Swaps in a nanobody against a Natrinema halobacterial output domain-containing protein

Target sequence: MIVRQIEGSDSPSQTVLRAVATETNTPVLELEPLYDTIDPEALNTLVTGNGAVRVAFDYQDFTVTVDAERVVLE

Starting nanobody, numbered sequentially along the chain: EVQLVESGGGLVEAGGSLRLSCVASGLTLSRYNMAWFRQVPGQEREFVSHIFPKGTATYYADSVKGRFTISRDNAKNAMYLQMNELKPDDTAVYYCAASTSVIYPDGSSSGTIFWGQGTQVTVSS

Computed backbone of the complex, before any changes:
Amino acid sequence: MIVRQIEGSDSPSQTVLRAVATETNTPVLELEPLYDTIDPEALNTLVTGNGAVRVAFDYQDFTVTVDAERVVLE
Amino acid sequence: EVQLVESGGGLVEAGGSLRLSCVASGLTLSRYNMAWFRQVPGQEREFVSHIFPKGTATYYADSVKGRFTISRDNAKNAMYLQMNELKPDDTAVYYCAASTSVIYPDGSSSGTIFWGQGTQVTVSS
């Protein structure tokens, strides 16, 4: 289980990409496009908007969970 | 023409399980955002769960998280809601919904939302 805090200057989707790139030792440009799994703008809107929304999906062999504060890779 | 038909509702004792189905016609399930909402008479429609058209992405209302699982079967053009550990508070009419855009928890979308007719779930104490 890998936990990454979402920094104030980064979007949730950027945090997902950076976390996966780091854990796989793979440049972001060589990852499967996140858009093919989940619309990054929709992800960002859902987790930064009102309400307690947590989004989960499979990406690059991780189960990824995202909320307003963190990204979790499992 | 888009039609969504829910089934699998019924009467169940608290702690029990039900599996709801939503079969779509006139749309390709893998191209649509799909969601479950529920409504108790006299109350506003409440968000339950959402599944994105691409991949396995999902989100849930806090009240059902850990108990309900949304899924889809592309071969049957169907979406499902597995409901476990049912409580009397889960009693409602359950509706499936579809849109080309994300369906937000408040029931809004930038695209047209298609709704099913609803299926009644009643959880006895």
């Amino acid at each position: 289980m890998i936990v990454r805090q979402i920094e104030g200057s980064d979007s949730p989707s950027q945090t997902v990409l950076r976390a996966v790139a780091t854990e796989t030792n793979t440049p972001v440009l060589e990852l499967e496009p996140l858009y093919d799994t989940i619309d990054p703008e929709a992800l960002n809107t859902l987790v930064t908007g009102n309400g307690a929304v947590r989004v989960a999906f499979d990406y690059q062999d991780f189960t990824v969970t995202v909320d307003a504060e963190r990204v979790v890779l499992e | 023409e888009v039609q969504l038909v829910e089934s699998g509702g019924g009467l169940v004792e608290a702690g029990g399980s039900l599996r709801l189905s939503c079969v779509a016609s006139g749309l390709t399930l893998s191209r649509y955002n799909m969601a479950w909402f529920r409504q108790v008479p006299g109350q506003e429609r409440e968000f339950v769960s959402h599944i994105f058209p691409k991949g396995t992405a999902t989100y849930y209302a806090d009240s059902v998280k850990g108990r309900f699982t949304i899924s889809r079967d592309n071969a049957k053009n169907a979406m499902y809601l597995q409901m476990n550990e049912l409580k009397p508070d889960d009693t409602a009419v359950y509706y499936c919904a579809a849109s080309t855009s994300v369906i937000y928890p408040d029931g809004s979308s930038s695209g047209t939302i298609f709704w099913g007719q609803g299926t009644q779930v009643t959880v006895s104490s």

All structures and binding changes here are computational predictions, not experimental observations.

1. Phe52→Tyr changed a CDR2 ring that rested against the target's Ile38 and Leu46. Predicted affinity decreased, so the starting nanobody remained the working design. The variant had no reliable pose, but a hydroxyl may be hard to accommodate against these nonpolar side chains.

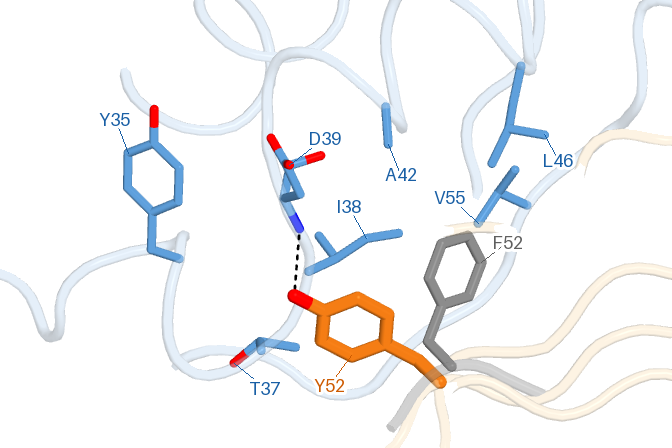
Phe52→Tyr near target Ile38 and Leu46, with the old side chain gray, the new one orange and target residues blue. In every panel, a dashed line is a polar contact in that particular model; the discussion ignores those that don't recur across predictions.

2. Lys54→Arg and Thr58→Arg came together in CDR2, where Lys54 grazed target Asp36 and Thr37, and Thr58 made a backbone-to-backbone hydrogen bond with target Ala56. The predicted effect was neutral, and neither was kept. Arg54 lay against Asp36, and Arg58 preserved the bond, which needs no particular side chain.

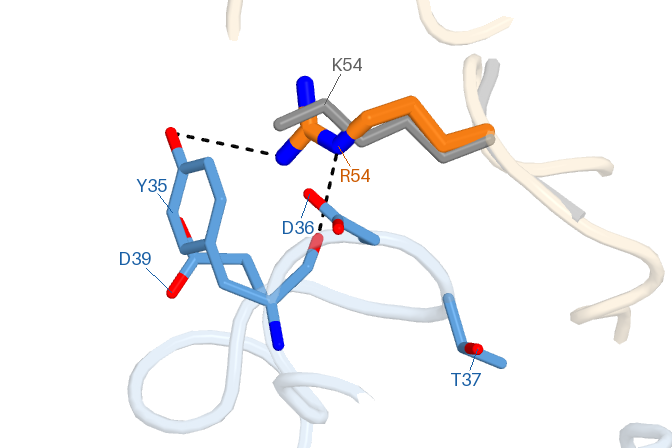
Lys54→Arg beside target Asp36 and Thr37.

3. Gly55→Pro altered a CDR2 residue with no steady target contact, while Val102→Glu replaced a CDR3 side chain touching target Ala42. The pair underperformed in silico and was dropped. No dependable pose emerged. Proline could have strained the loop, or glutamate could have put charge on a nonpolar contact.

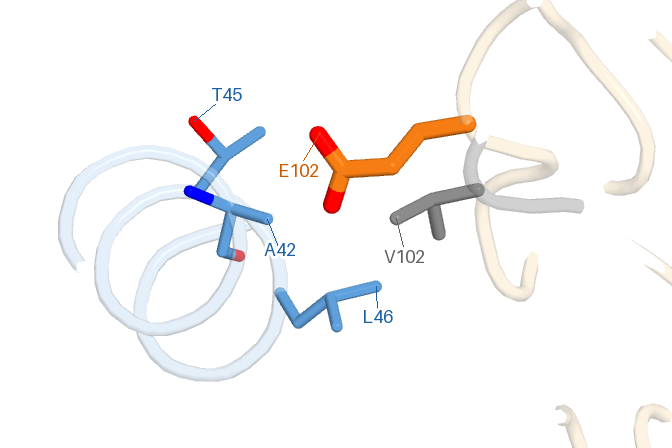
Val102→Glu near target Ala42, Thr45 and Leu46.

4. Ala57→Leu and Tyr59→Leu replaced CDR2 residues that met target Ile38 and the Leu46, Val53 and Val55 patch, respectively. This poorer predicted binder was set aside. Its placement was uncertain, and either crowding at 57 or losing the ring at 59 might have been responsible.

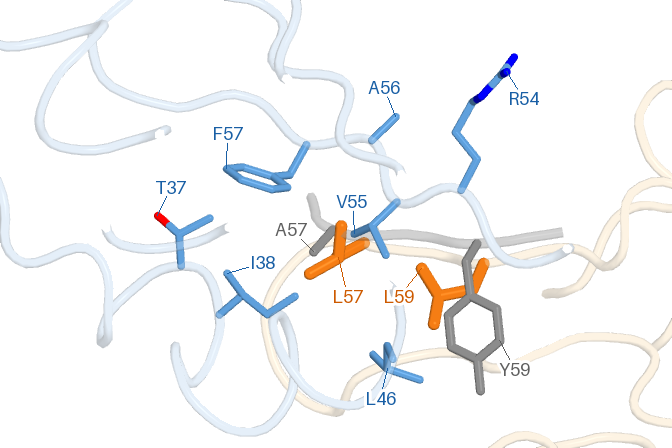
Ala57→Leu and Tyr59→Leu with target Ile38, Leu46 and Val55.

5. Thr56→Asn changed a CDR2 residue that leaned on target Asp58 and hydrogen-bonded to its backbone. Predicted affinity increased greatly, and this became the working design. Asn56 hydrogen-bonded to Asp58, while the nanobody's Gly55 gained a backbone-to-backbone bond with it. Asparagine probably let the loop fit better along this target strand.

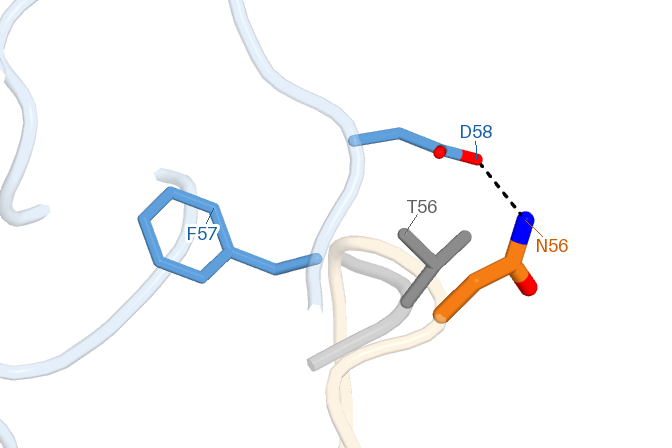
Thr56→Asn beside target Phe57 and Asp58.

6. Gly55→Lys added a side chain to the residue now bonded to target Asp58 through its backbone. The variant ranked far lower and was discarded. Lys55 formed a salt bridge with target Glu32 and touched Thr37, but the Asp58 bond disappeared. The loop may need a backbone shape that glycine adopts most easily.

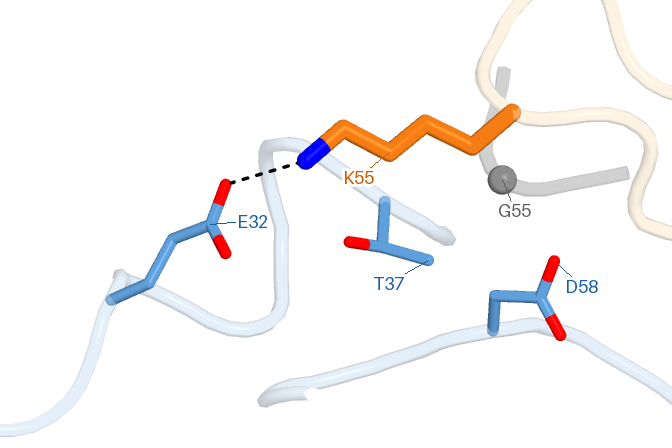
Gly55→Lys with target Glu32, Thr37 and Asp58.

7. Tyr104→Gln and Pro105→Ala were paired in CDR3. The tyrosine had covered the target's helical Thr45 and Leu46, and the proline had brushed Leu46 and Val53. The predicted effect was strongly negative, so both were left behind. With no trustworthy pose, lost nonpolar contact and a looser loop were both plausible causes.

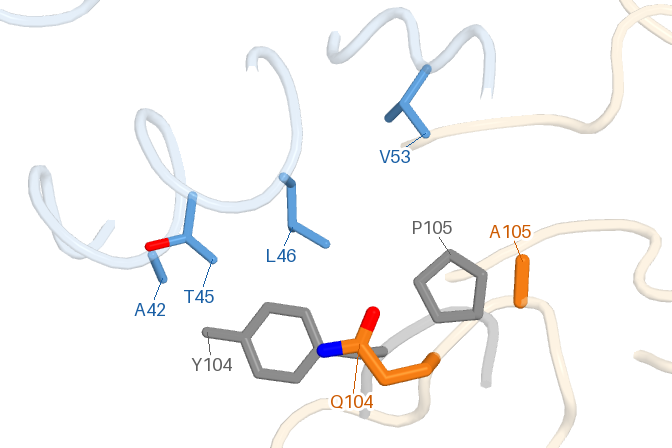
Tyr104→Gln and Pro105→Ala near target Thr45, Leu46 and Val53.

8. Asn56→Arg replaced the nanobody's amide at its hydrogen bond with target Asp58. It underperformed in silico, and Asn56 stayed. Arg56 took over the backbone bond to Asp58 from Gly55 but formed no salt bridge. The nanobody's Lys54 gained one with target Asp36, and its Ala57 met Ile38, evidently without compensating. A compact amide seemed to suit this spot better than a long, charged chain.

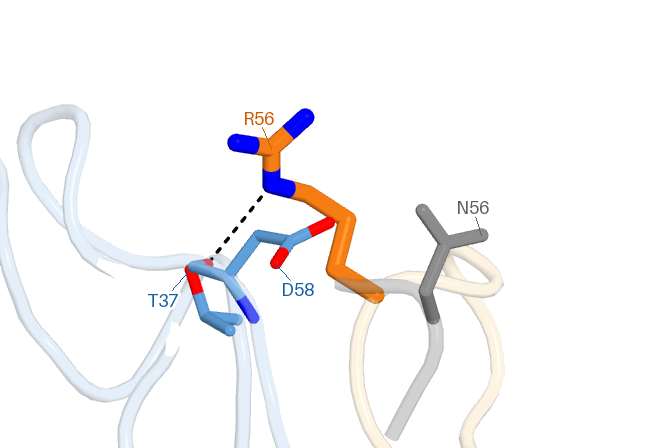
Arg in place of Asn56, beside target Thr37 and Asp58.

9. Gly55→Ser put a small side chain on the nanobody glycine bonded to target Asp58. Predicted affinity fell, and glycine was retained. Ser55 instead touched target Thr37 and hydrogen-bonded to its backbone. As with lysine, new contacts apparently could not repay the loss of glycine's conformational freedom.

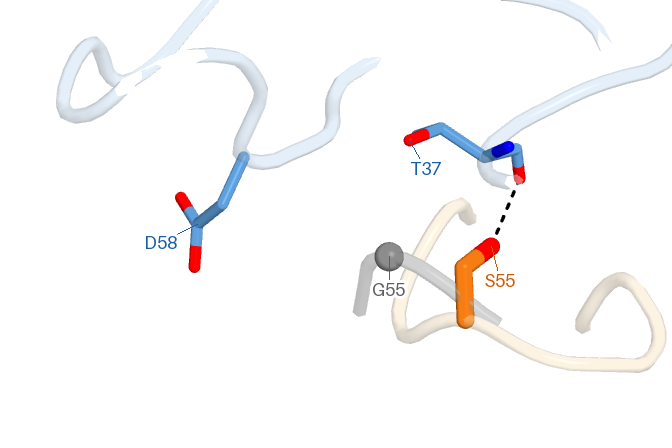
Gly55→Ser with target Thr37 and Asp58.

10. Arg31→Ser changed a CDR1 residue that had no steady contact with the target. The variant ranked higher and became the working design. Ser31 made no steady contact either, so the interface contacts did not explain the gain.

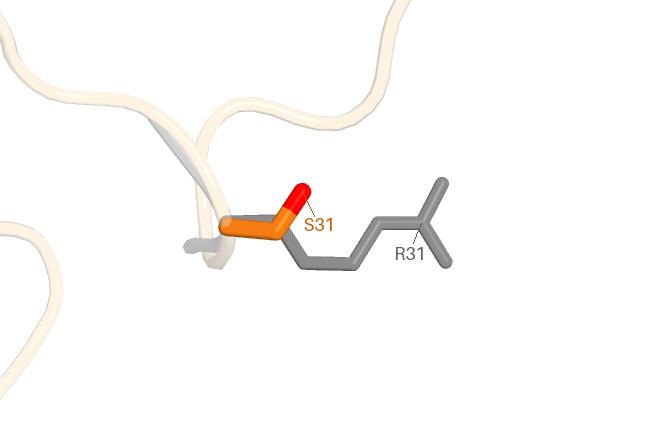
Arg31→Ser, with no target residue close enough to be drawn.

11. Lys54→Ser and Tyr59→Phe came together in CDR2. Lys54 by then lay against target Thr37, and Tyr59 against Leu46, Val53 and Val55. The result was a better predicted binder, and both swaps were carried forward. Ser54 added a hydrogen bond to Thr37's backbone, while Phe59 covered the same greasy patch without a hydroxyl. The nanobody's Phe52 also reached target Ala42, its Ala57 met Ile38, and Asn56 traded its earlier Asp58 bond for the backbone one Gly55 had held. Either swap could have supplied the benefit.

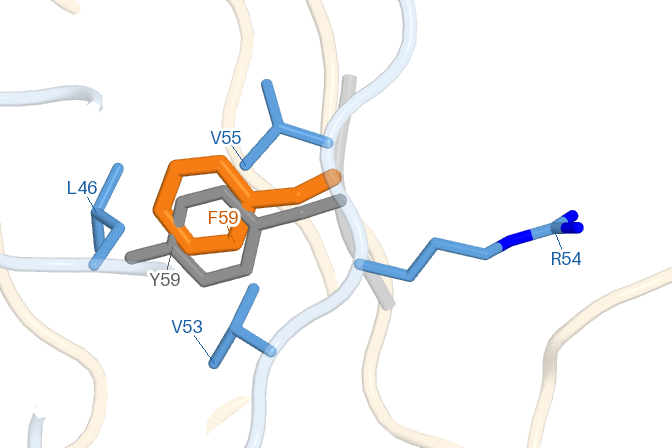
Tyr59→Phe against target Leu46, Val53 and Val55.

12. Tyr104→Thr shortened the CDR3 side chain lying across target Thr45 and Leu46. The predicted effect was negative, and tyrosine stayed. Thr104 only skimmed Leu46, although the nanobody's Val102 picked up contact there. Threonine was probably too short to cover this helix face.

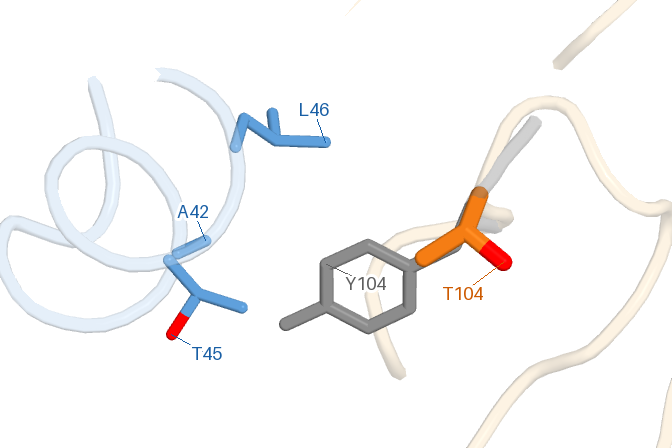
Tyr104→Thr near target Thr45 and Leu46.

13. Phe52→Trp enlarged the CDR2 ring nestled among target Ile38, Ala42 and Leu46. Predicted affinity dropped sharply, and the swap was rejected. Trp52 kept Ile38 and Leu46 and exchanged Ala42 for Val55, but the nanobody's Ser54 came away from Thr37 and its Ala57 from Ile38. The bulkier ring likely displaced the loop. Together with the tyrosine result, this suggested little room beyond phenylalanine.

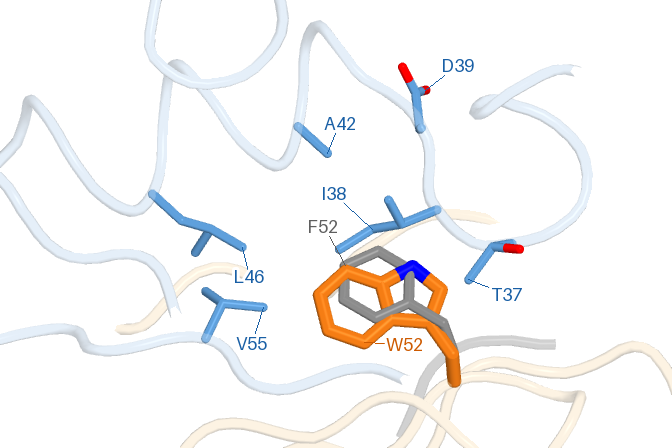
Phe52→Trp among target Ile38, Ala42, Leu46 and Val55.

14. Pro105→Ile replaced the CDR3 proline that lightly touched target Leu46 and Val53. It badly underperformed in silico, so proline remained. No reliable pose was found. Given its sparse contacts, proline probably mattered by shaping the loop, which would also fit the earlier variant containing Ala105.

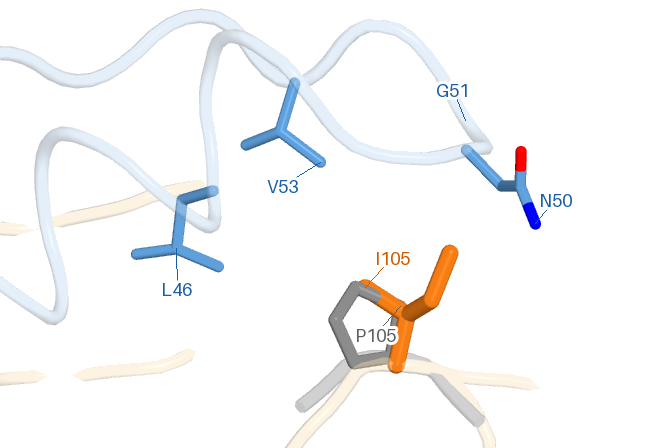
Pro105→Ile laid onto the earlier design's pose, near target Leu46 and Val53.

15. Tyr104→Met exchanged the CDR3 ring on target Thr45 and Leu46 for a flexible, nonpolar chain. Predicted affinity was essentially unchanged, and the working design kept tyrosine. Met104 maintained both contacts, and the nanobody's Val102 also reached Leu46. Set beside threonine and the glutamine-containing pair, this suggested that reach and nonpolar surface mattered more than aromaticity.

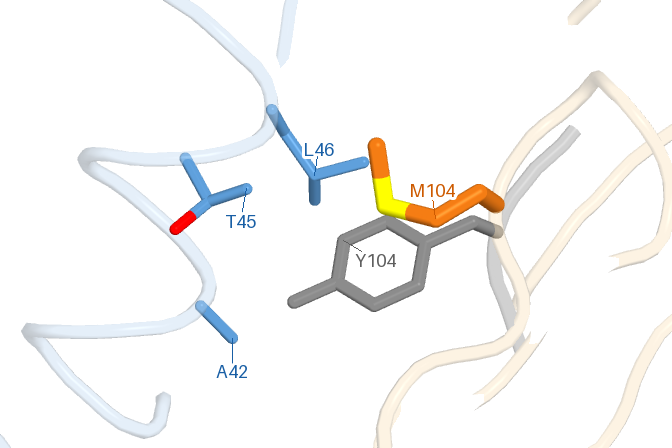
Tyr104→Met against target Thr45 and Leu46.

16. Ala57→Ser added a hydroxyl to the CDR2 methyl group now tucked against target Ile38 and Phe57. This was a much poorer predicted binder and was not kept. Its pose was unresolved, but burying a polar group between those hydrophobic residues would likely be costly.

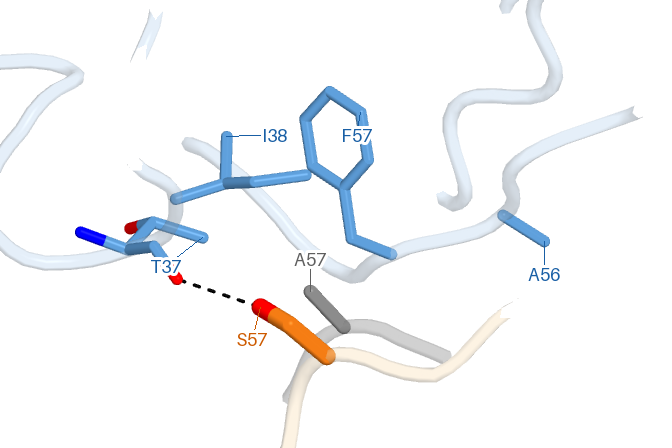
Ala57→Ser beside target Ile38 and Phe57.

17. Ser54→Thr added a methyl to the CDR2 residue that touched target Thr37 and hydrogen-bonded to its backbone. The variant ranked about level, and serine stayed. Thr54 kept both interactions, so either small hydroxyl side chain appeared adequate. The nanobody's Phe52 lost target Ala42, and the backbone bond to Asp58 returned to Gly55 as Asn56 regained its earlier bond.

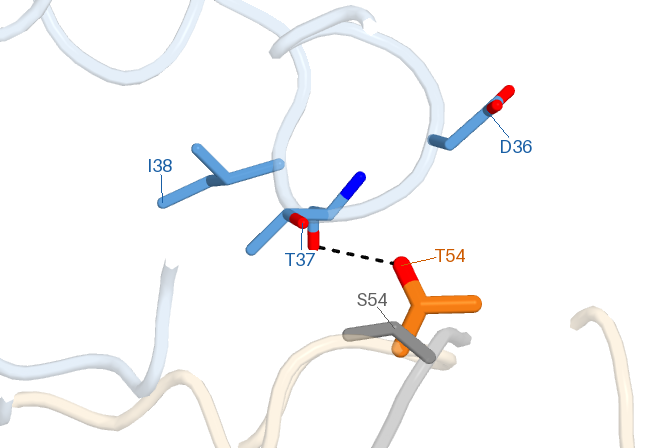
Ser54→Thr near target Asp36, Thr37 and Ile38.

The best design overall was variant 11, carrying Arg31→Ser, Lys54→Ser, Thr56→Asn and Tyr59→Phe. It was a far better predicted binder than the starting nanobody, with moderate confidence in its modelled interface.

Final sequence: EVQLVESGGGLVEAGGSLRLSCVASGLTLSSYNMAWFRQVPGQEREFVSHIFPSGNATFYADSVKGRFTISRDNAKNAMYLQMNELKPDDTAVYYCAASTSVIYPDGSSSGTIFWGQGTQVTVSS

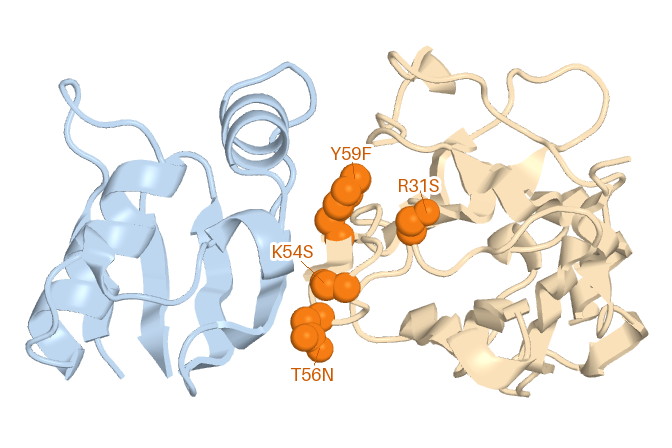
The whole final complex, with the target pale blue, the nanobody pale orange and the side chains that differ from the start as orange spheres.

For this target, the predictions favored closely fitted nonpolar side chains over its Ile38, Ala42, Leu46, Val53 and Val55. On the nanobody, that meant phenylalanine at 52, alanine at 57 and an aromatic ring at 59. In CDR3, it meant Val102, a long and largely nonpolar residue such as tyrosine or methionine at 104, and Pro105, probably for loop shape.

Around that patch, the predictions favored CDR2 hydrogen bonds to the target's backbone: serine or threonine at 54 for Thr37, Gly55 with Asn56 for Asp58, and the main chain at 58 for Ala56. Away from the interface, serine was preferred to arginine at 31.

The swaps to avoid, by these predictions, were larger rings at 52, side chains at 55, arginine at 56, a hydroxyl at 57, a short residue at 104 and replacement of Pro105. New salt bridges were no guarantee of higher predicted affinity, since both variants that gained one ranked lower.